The target is an HPt domain-containing protein from the Bacteroidota/Chlorobiota group.

Target sequence: MKIPDDPFVQELLPEFIDTWMDDLQNNMPKYLESKNSTELYRLAHTLKGSCLQFGLDEIAAKGIELMEYAKNEEWSKANEIANSLLGLFKNAKDFLIEKGLYEIE

Starting nanobody, numbered sequentially along the chain: EVQLQASGGGLVQAGGSLRLSCAASGRPVSDYTMAWFRQAPGKEREFVTAITRLWGRISYTDSVKGRFTISRDNAKNTVYLEMNSLKPEDTAVYYCATIRYPPYGGLDDPDYYEYWGQGTQVTVSS

The two are predicted to dock like this:
Amino acid sequence: MKIPDDPFVQELLPEFIDTWMDDLQNNMPKYLESKNSTELYRLAHTLKGSCLQFGLDEIAAKGIELMEYAKNEEWSKANEIANSLLGLFKNAKDFLIEKGLYEIE
Amino acid sequence: EVQLQASGGGLVQAGGSLRLSCAASGRPVSDYTMAWFRQAPGKEREFVTAITRLWGRISYTDSVKGRFTISRDNAKNTVYLEMNSLKPEDTAVYYCATIRYPPYGGLDDPDYYEYWGQGTQVTVSS
């Protein structure tokens, strides 16, 4: 993962990661369980766009895949992506912690 | 879909106080980073303050630090802006805005906010 150069962006990155991990635990399972393709697509689109901006390209690529699976209602594949996302964010969090860039208030 | 309604504006003498409210409906305020922006006549929309969704981190623009306080009441689904020691330069239309995730461009960039309330006018006379 590439860490943004702007110190103000770096300051926001830990909370960005934590906020996504919270949604992946508390909101995404609801959309999968209820098969809410519209909300799952919206969440995946935001995942792609926001992660591209922060330089989380692997996660953004999963967002693109998830948009397709939500649109096409391919729920088995959507669940596979969803199961992988939390681990990808944990890896990013661990990387920032190792670099001393993770700040919790 | 969250809907926002800002209120509490009015005319006040310099040195006075006002409390603005941003009432949300449709979604809980706890799902959002909440911000206040203001726009004076003939000027660009300016960041005032924000409170982040998850960590509750608060940011203020320099010109209001120590005078303004943002707070969030999840039970009332409302965000407040308490404005003290008001100055004529605080005269503006005040808008509340929301976004779900901390934005890459920073809390102070209005282009990243998805949902906006109607403005409420604050006028501070000298």
């Amino acid at each position: 993962m590439k860490i943004p150069d702007d110190p103000f962006v770096q300051e926001l990155l830990p909370e960005f990661i934590d906020t996504w991990m919270d949604d992946l635990q508390n909101n995404m399972p609801k959309y999968l369980e209820s098969k809410n393709s519209t909300e799952l697509y919206r969440l995946a689109h935001t995942l792609k766009g926001s992660c591209l901006q922060f330089g989380l390209d692997e996660i953004a690529a999963k967002g693109i895949e998830l948009m397709e699976y939500a649109k096409n209602e391919e729920w088995s594949k959507a669940n596979e992506i969803a199961n992988s996302l939390l681990g990808l964010f944990k890896n990013a969090k661990d990387f920032l912690i190792e670099k001393g860039l993770y700040e919790i208030e | 879909e969250v809907q926002l309604q800002a209120s509490g504006g009015g005319l006040v003498q310099a040195g006075g106080s006002l409390r603005l409210s941003c009432a949300a409906s449709g979604r809980p305020v706890s799902d959002y980073t909440m911000a206040w922006f203001r726009q004076a006549p003939g000027k660009e929309r300016e960041f005032v303050t924000a409170i982040t969704r998850l960590w509750g981190r608060i940011s203020y623009t320099d010109s209001v630090k120590g005078r303004f306080t943002i707070s969030r009441d999840n039970a009332k689904n409302t965000v407040y802006l308490e404005m003290n020691s008001l100055k004529p330069e605080d005269t503006a239309v005040y808008y509340c805005a929301t976004i779900r995730y901390p934005p890459y461009g920073g809390l102070d960039d209005p282009d990243y906010y998805e949902y906006w309330g109607q403005g409420t006018q604050v006028t501070v006379s000298s």

Every structure and binding outcome here is a prediction from a modelled interface, and none was measured.

## Variant 1: positions 55, 102 and 108

The swaps W55→Y, P102→L and D108→E were together predicted to stabilize binding relative to the starting nanobody. In CDR2, W55 had lain against the target's P14, E15 and D18, with a hydrogen bond to D18 and a backbone hydrogen bond to E15. Tyrosine kept all of that, added a hydrogen bond to the backbone of P14 and reached the target's I104. A ring with a polar tip seemed well suited to this partly greasy, partly acidic patch.

In CDR3, L102 kept proline's contacts with the target's E15 and F16 but let go of T19, and position 108 made no lasting contact with either side chain. The binder's R100 traded its salt bridge with D23 for a hydrogen bond to the target's Y31. No single swap could be credited, and all three went forward in the current lead.

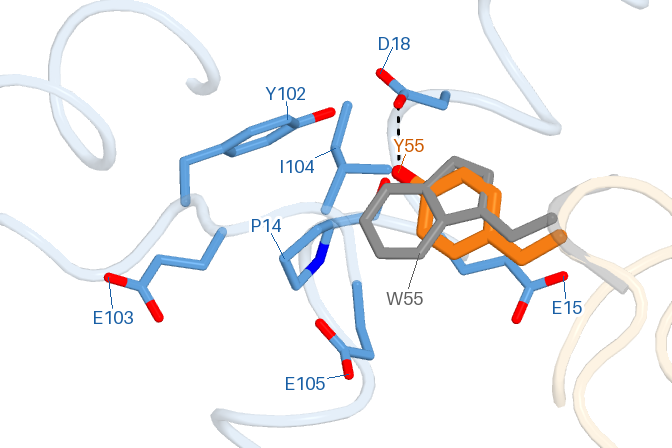
W55→Y, with the old side chain in gray, the new one in orange and target residues including P14, E15, D18 and I104 in blue. These views use one predicted model apiece and draw its polar contacts as dashes; some don't hold up in repeat predictions, and the text doesn't count them.

## Variant 2: positions 55 and 112

Against the current lead, Y55→N with Y112→L was predicted to leave the nanobody a much poorer binder. Asparagine held on to the target's E15 but lost P14, D18 and I104, presumably because a short amide cannot cover the surface that a ring does. Position 112 had no persistent target contact before or after, although the binder's nearby Y115 lost its hydrogen bond to the target's R42. The visible damage was mostly at 55, but the second swap could not be cleared.

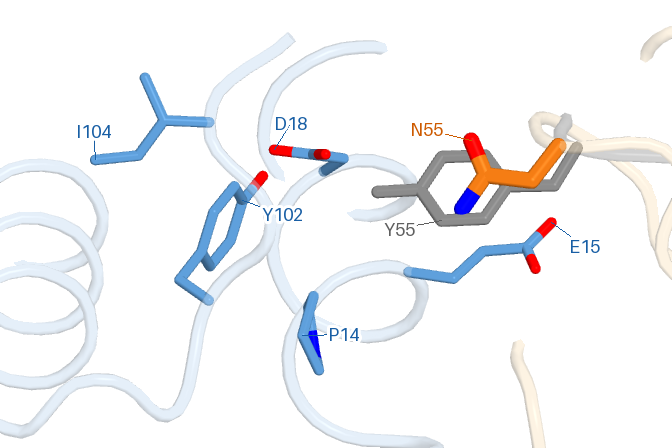
Y55→N beside the target's P14, E15, D18 and I104.

## Variant 3: positions 55 and 115

The variant carrying Y55→L and Y115→Q was modelled as a far weaker binder than the current lead. It could not be placed reliably on the target, so there were no new contacts to read. Leucine is hydrophobic but has neither the flat face nor the hydroxyl that Y55 had brought to the target's P14 and D18. Glutamine replaced the tyrosine that had hydrogen-bonded to the target's R42. Either change could have mattered.

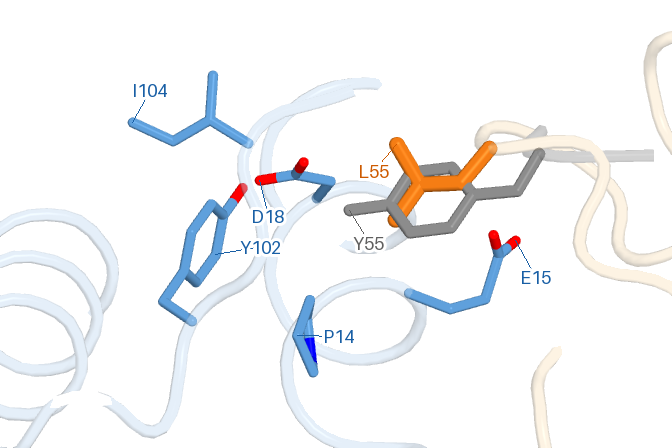
Y55→L with the target's P14, E15, D18 and I104.

## Variant 4: positions 57 and 101

Combining R57→F and Y101→K sharply weakened predicted binding, and no dependable pose emerged. In the current lead, R57 formed a salt bridge with the target's E11, which phenylalanine cannot do. Y101 rested against the target's W20 and D23 and hydrogen-bonded to D23. Lysine might in principle pair with that aspartate, but it offers no ring to the tryptophan, and its charge evidently did not make up for what the two swaps removed.

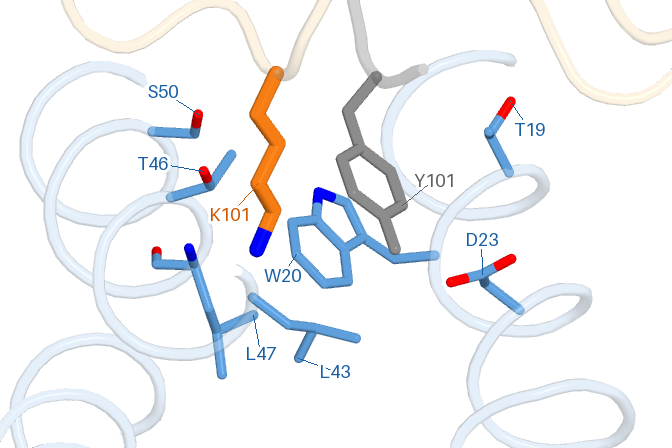
Y101→K, laid onto the earlier design's pose, among the target's T19, W20, D23 and T46.

## Variant 5: positions 53 and 101

With R53→F and Y101→F, the nanobody was expected to associate much less readily than the current lead. The model settled on no convincing arrangement. R53 had lain along the target's T19 and paired with D22 and D23, while Y101 had also hydrogen-bonded to D23. Both swaps thus took polar partners away from one acidic stretch of helix. Keeping a ring at 101 was not enough, though the cost of its missing hydroxyl could not be separated from that of the arginine.

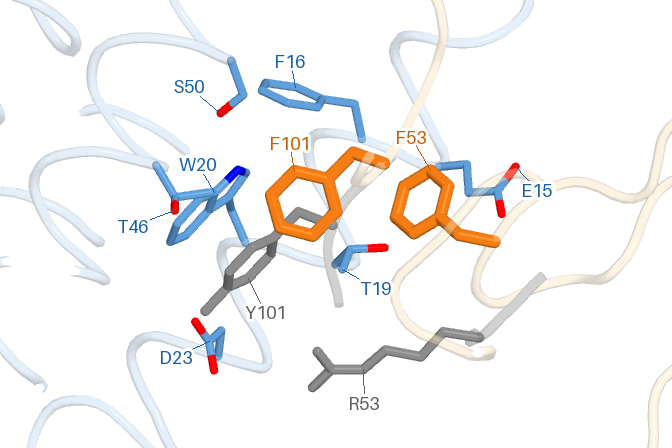
Y101→F and R53→F near the target's E15, T19, W20 and D23.

## Variant 6: positions 54, 101 and 115

The set L54→P, Y101→M and Y115→F was predicted to be strongly destabilizing for binding, and it left the pose uncertain. L54 had touched the target's D18 and made a backbone hydrogen bond to E15. Proline lacks an amide hydrogen and restricts the backbone, so it probably fitted that turn badly. Methionine at 101 and phenylalanine at 115 also lacked the hydroxyls available for bonding to the target's D23 and R42, respectively.

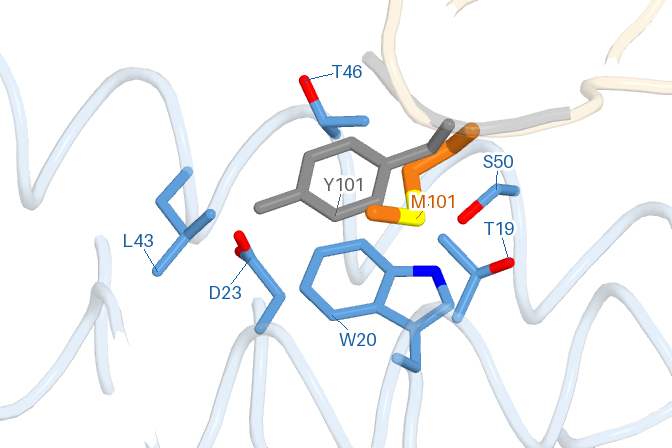
Y101→M surrounded by the target's T19, W20, D23, L43 and T46.

## Variant 7: positions 56, 103 and 104

Compared with the current lead, G56→E, P103→R and Y104→N were predicted to make a poorer binder. The binder's Y104 had covered the target's V9, Q53 and F54. Asparagine stayed against Q53 and gained a backbone hydrogen bond to it, but left the hydrophobic V9 and F54, a plausible source of the decline. Positions 56 and 103 only grazed the target before and after, so their new charges found no firm partner. The binder's T52 also lost its packing against E15.

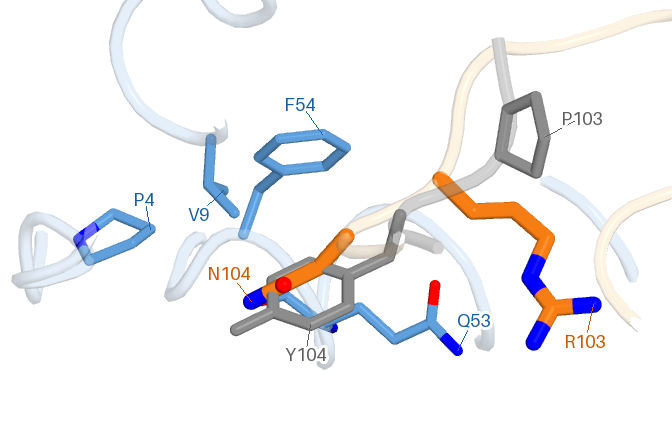
Y104→N and P103→R by the target's P4, V9, Q53 and F54.

## Variant 8: positions 103 and 104

The P103→G, Y104→F variant came out as a stronger predicted binder than the current lead. F104 kept the target's Q53 and F54, gained a backbone hydrogen bond to Q53, and exchanged V9 for K2, I3 and P4 near the target's N-terminus. Glycine, like the proline before it, made only glancing contact. My reading was that a more flexible backbone let a wholly nonpolar ring settle between the N-terminal segment and F54, but the two swaps were not tested apart.

CDR2 adjusted as well. R53 gained a backbone hydrogen bond to the target's E15 and lost its salt bridge with D22, while Y55 gave up the target's I104 and its bond to the P14 backbone. Both swaps were carried into the current lead.

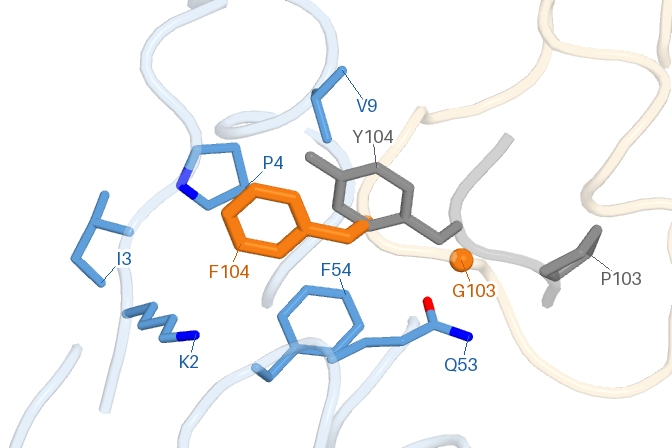
Y104→F and P103→G with the target's K2, I3, P4, V9, Q53 and F54.

## Variant 9: positions 54, 55 and 104

Together, L54→Y, Y55→V and F104→L greatly weakened binding in the prediction. No trustworthy complex was obtained. The swaps put a bulkier residue where L54 had fitted against the target's E15 and D18, and removed both the ring at 55 and the one that had spanned the target's N-terminus and F54. With CDR2 and CDR3 disturbed at once, I could not apportion the loss.

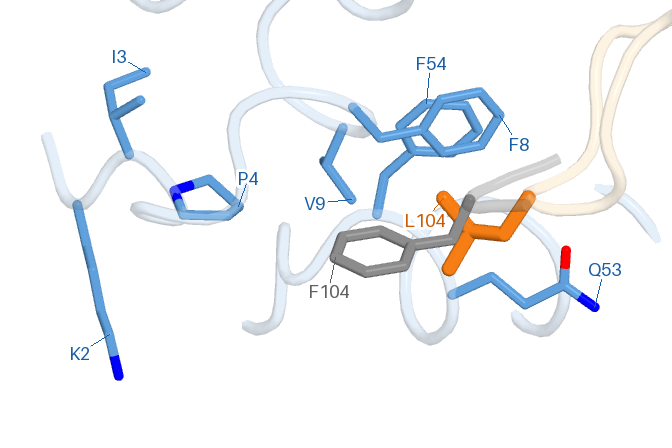
F104→L next to the target's K2, I3, P4, Q53 and F54.

## Variant 10: position 103

With G103→A alone, the nanobody was predicted to associate less readily than the current lead. Alanine brushed the target's V9, Q53 and F54 just as glycine had, so the contacts did not explain the result. The loop may have favored a backbone shape most easily reached by glycine, or had little room for even a methyl group.

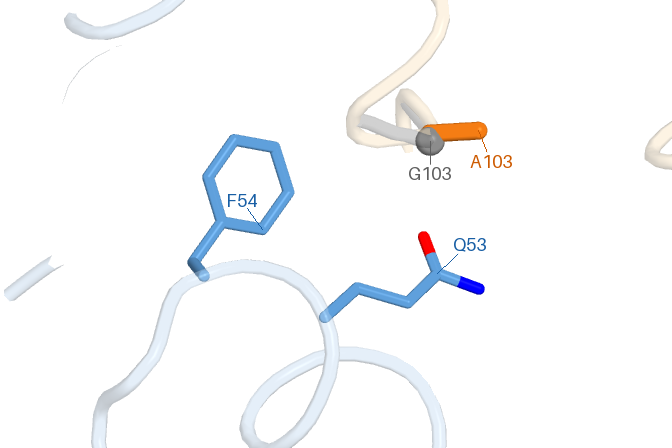
G103→A beside the target's Q53 and F54.

## Variant 11: position 33

The single swap T33→I, in CDR1, was computed to be stabilizing for binding. Neither residue made sustained contact with the target. Elsewhere, the binder's Y55 regained the target's I104, and R100 recovered its salt bridge with D23. The effect therefore looked indirect, perhaps because the larger, nonpolar isoleucine supported the neighboring binding loops. This variant became the current lead.

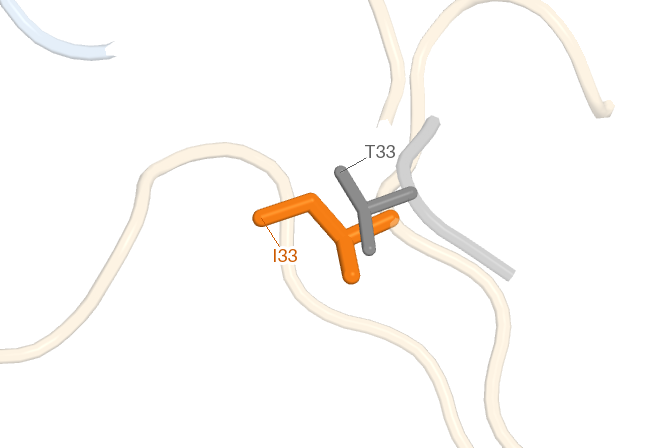
T33→I, with no target residue close enough to be drawn.

## Variant 12: positions 56, 57 and 107

Against the current lead, G56→S, R57→L and L107→Y left a poorer binder in the model. R57 had formed a salt bridge with the target's E11, hydrogen-bonded to its backbone and leaned on L12. Leucine retained only L12, which suggested that the charged head of arginine was worth having here. S56 lost glycine's faint touch on E15, and Y107 sat against the target's L12 as leucine had. The binder's Y112 also slipped off Q53, so the decline could not be pinned on 57 alone.

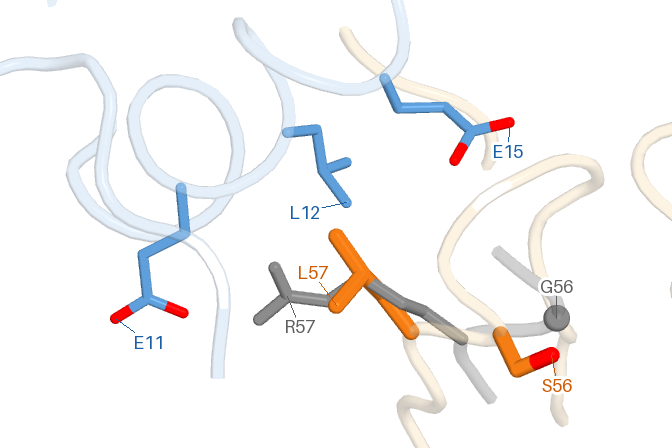
R57→L and G56→S near the target's E11, L12 and E15.

## Variant 13: positions 100, 102 and 104

The variant with R100→P, L102→F and F104→P was a much weaker predicted binder than the current lead. P100 gave up the salt bridge with the target's D23 and only skimmed T19 and T46. P104 kept Q53 and F54 but lost K2, I3, P4 and the backbone hydrogen bond to Q53. F102 actually touched more than leucine had, adding the target's E15 and F54 to L12 and F16.

Meanwhile the binder's R53, L54 and Y55 all lost their backbone hydrogen bonds to E15. That suggested the reshaped CDR3 had pulled CDR2 out of its seat, at a cost the extra packing could not repay.

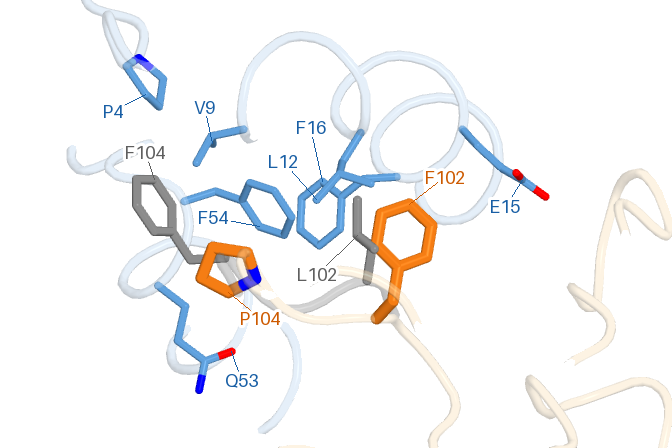
F104→P and L102→F among the target's P4, L12, E15, F16, Q53 and F54.

## Variant 14: positions 102, 103 and 104

Introducing L102→D, G103→R and F104→L weakened modelled binding by a wide margin. L102 had nestled against the target's L12 and F16, whereas aspartate hardly engaged them, as one would expect of a charge facing a greasy surface. R103 merely brushed Q53. L104 shifted to the target's F8, V9 and F54, abandoning the N-terminal residues and Q53. The binder's L107 and Y112 also lost L12 and Q53, respectively, so the loop seemed to have loosened broadly.

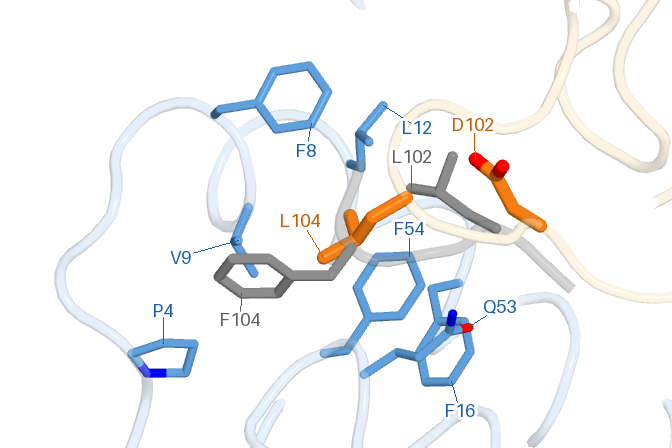
F104→L and L102→D with the target's F8, V9, L12, F16 and F54.

## Variant 15: position 103

G103→E by itself gave a nanobody expected to associate far less readily than the current lead. Glutamate made only marginal contact with the target's L12, Q53 and F54, none of which could balance its charge. Next door, F104 lost the target's K2 and I3, and R53 lost its backbone hydrogen bond to E15. New polar contacts elsewhere, including the salt bridge from R53 to the target's D22, did not compensate. As with alanine, a side chain here was unwelcome, and this larger one appeared to displace the neighboring ring.

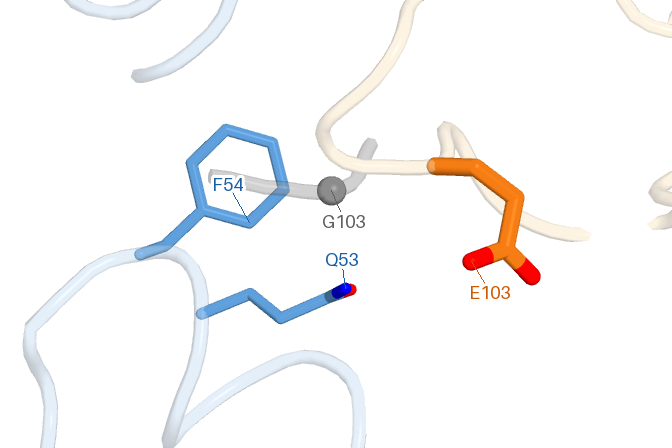
G103→E by the target's Q53 and F54.

## Variant 16: positions 103, 104 and 105

The combination G103→Y, F104→L and G105→N was predicted to destabilize binding heavily. Y103 made real contact with the target's S50 and Q53. L104 held Q53, F54 and the backbone hydrogen bond, but took up V9 in place of K2, I3 and P4. N105 only grazed Q53, where glycine had grazed V9. The binder's L107 and Y112 again came off the target, suggesting that filling out these glycines and removing the ring at 104 cost more than the new tyrosine supplied.

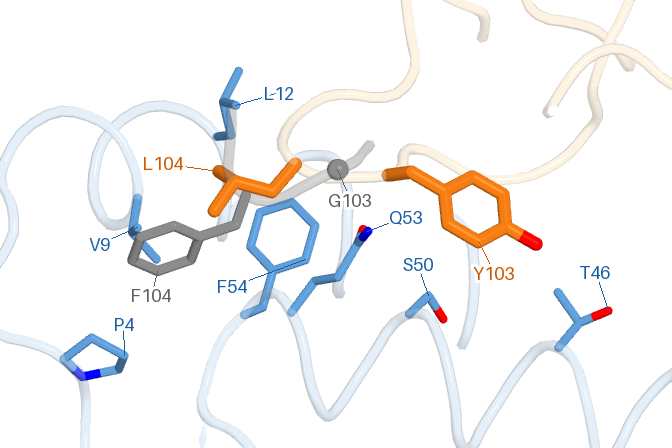
F104→L and G103→Y near the target's P4, V9, S50, Q53 and F54.

## The final design

The best design overall was variant 11, carrying T33→I, W55→Y, P102→L, P103→G, Y104→F and D108→E. It was predicted to bind far better than the starting nanobody, with a confidently modelled interface.

Final sequence: EVQLQASGGGLVQAGGSLRLSCAASGRPVSDYIMAWFRQAPGKEREFVTAITRLYGRISYTDSVKGRFTISRDNAKNTVYLEMNSLKPEDTAVYYCATIRYLGFGGLEDPDYYEYWGQGTQVTVSS

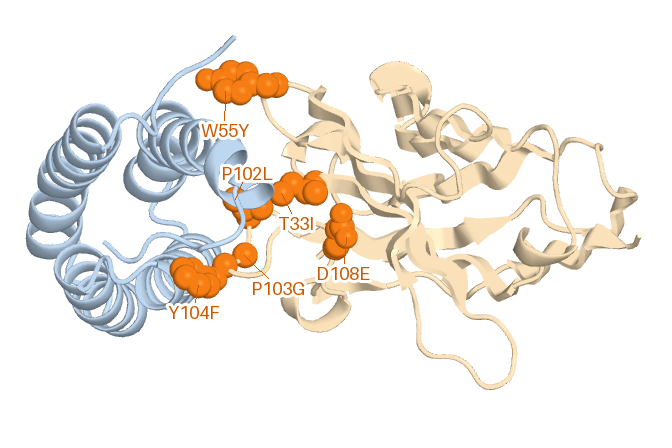
The whole final complex, with the target in pale blue, the binder in pale orange and the side chains that differ from the start as orange spheres.

Along the target's acidic face, the predictions favor a binder rich in hydrogen-bond donors and positive charge. In CDR2, that means T52 and the backbone of residues 53 to 55 gripping the target's E15, a ring with a polar group at 55 over D18, and R57 paired with E11. The target's D23 is served by the binder's R53, R100 and Y101, with the tyrosine ring also lying against W20.

On the hydrophobic side, they favor leucines at binder positions 102 and 107 against the target's L12, with L102 also on F16. They also favor phenylalanine at 104, reaching from the target's N-terminus to Q53 and F54, with glycine before it and isoleucine at 33 away from the target.

The predictions argue against replacing G103, shrinking the rings at 55, 101 or 104, removing the interface arginines, adding prolines at the contact positions or putting a charge at 102. Of those warnings, only the one for G103 rests on single swaps, and the rest are inferred from changes made together.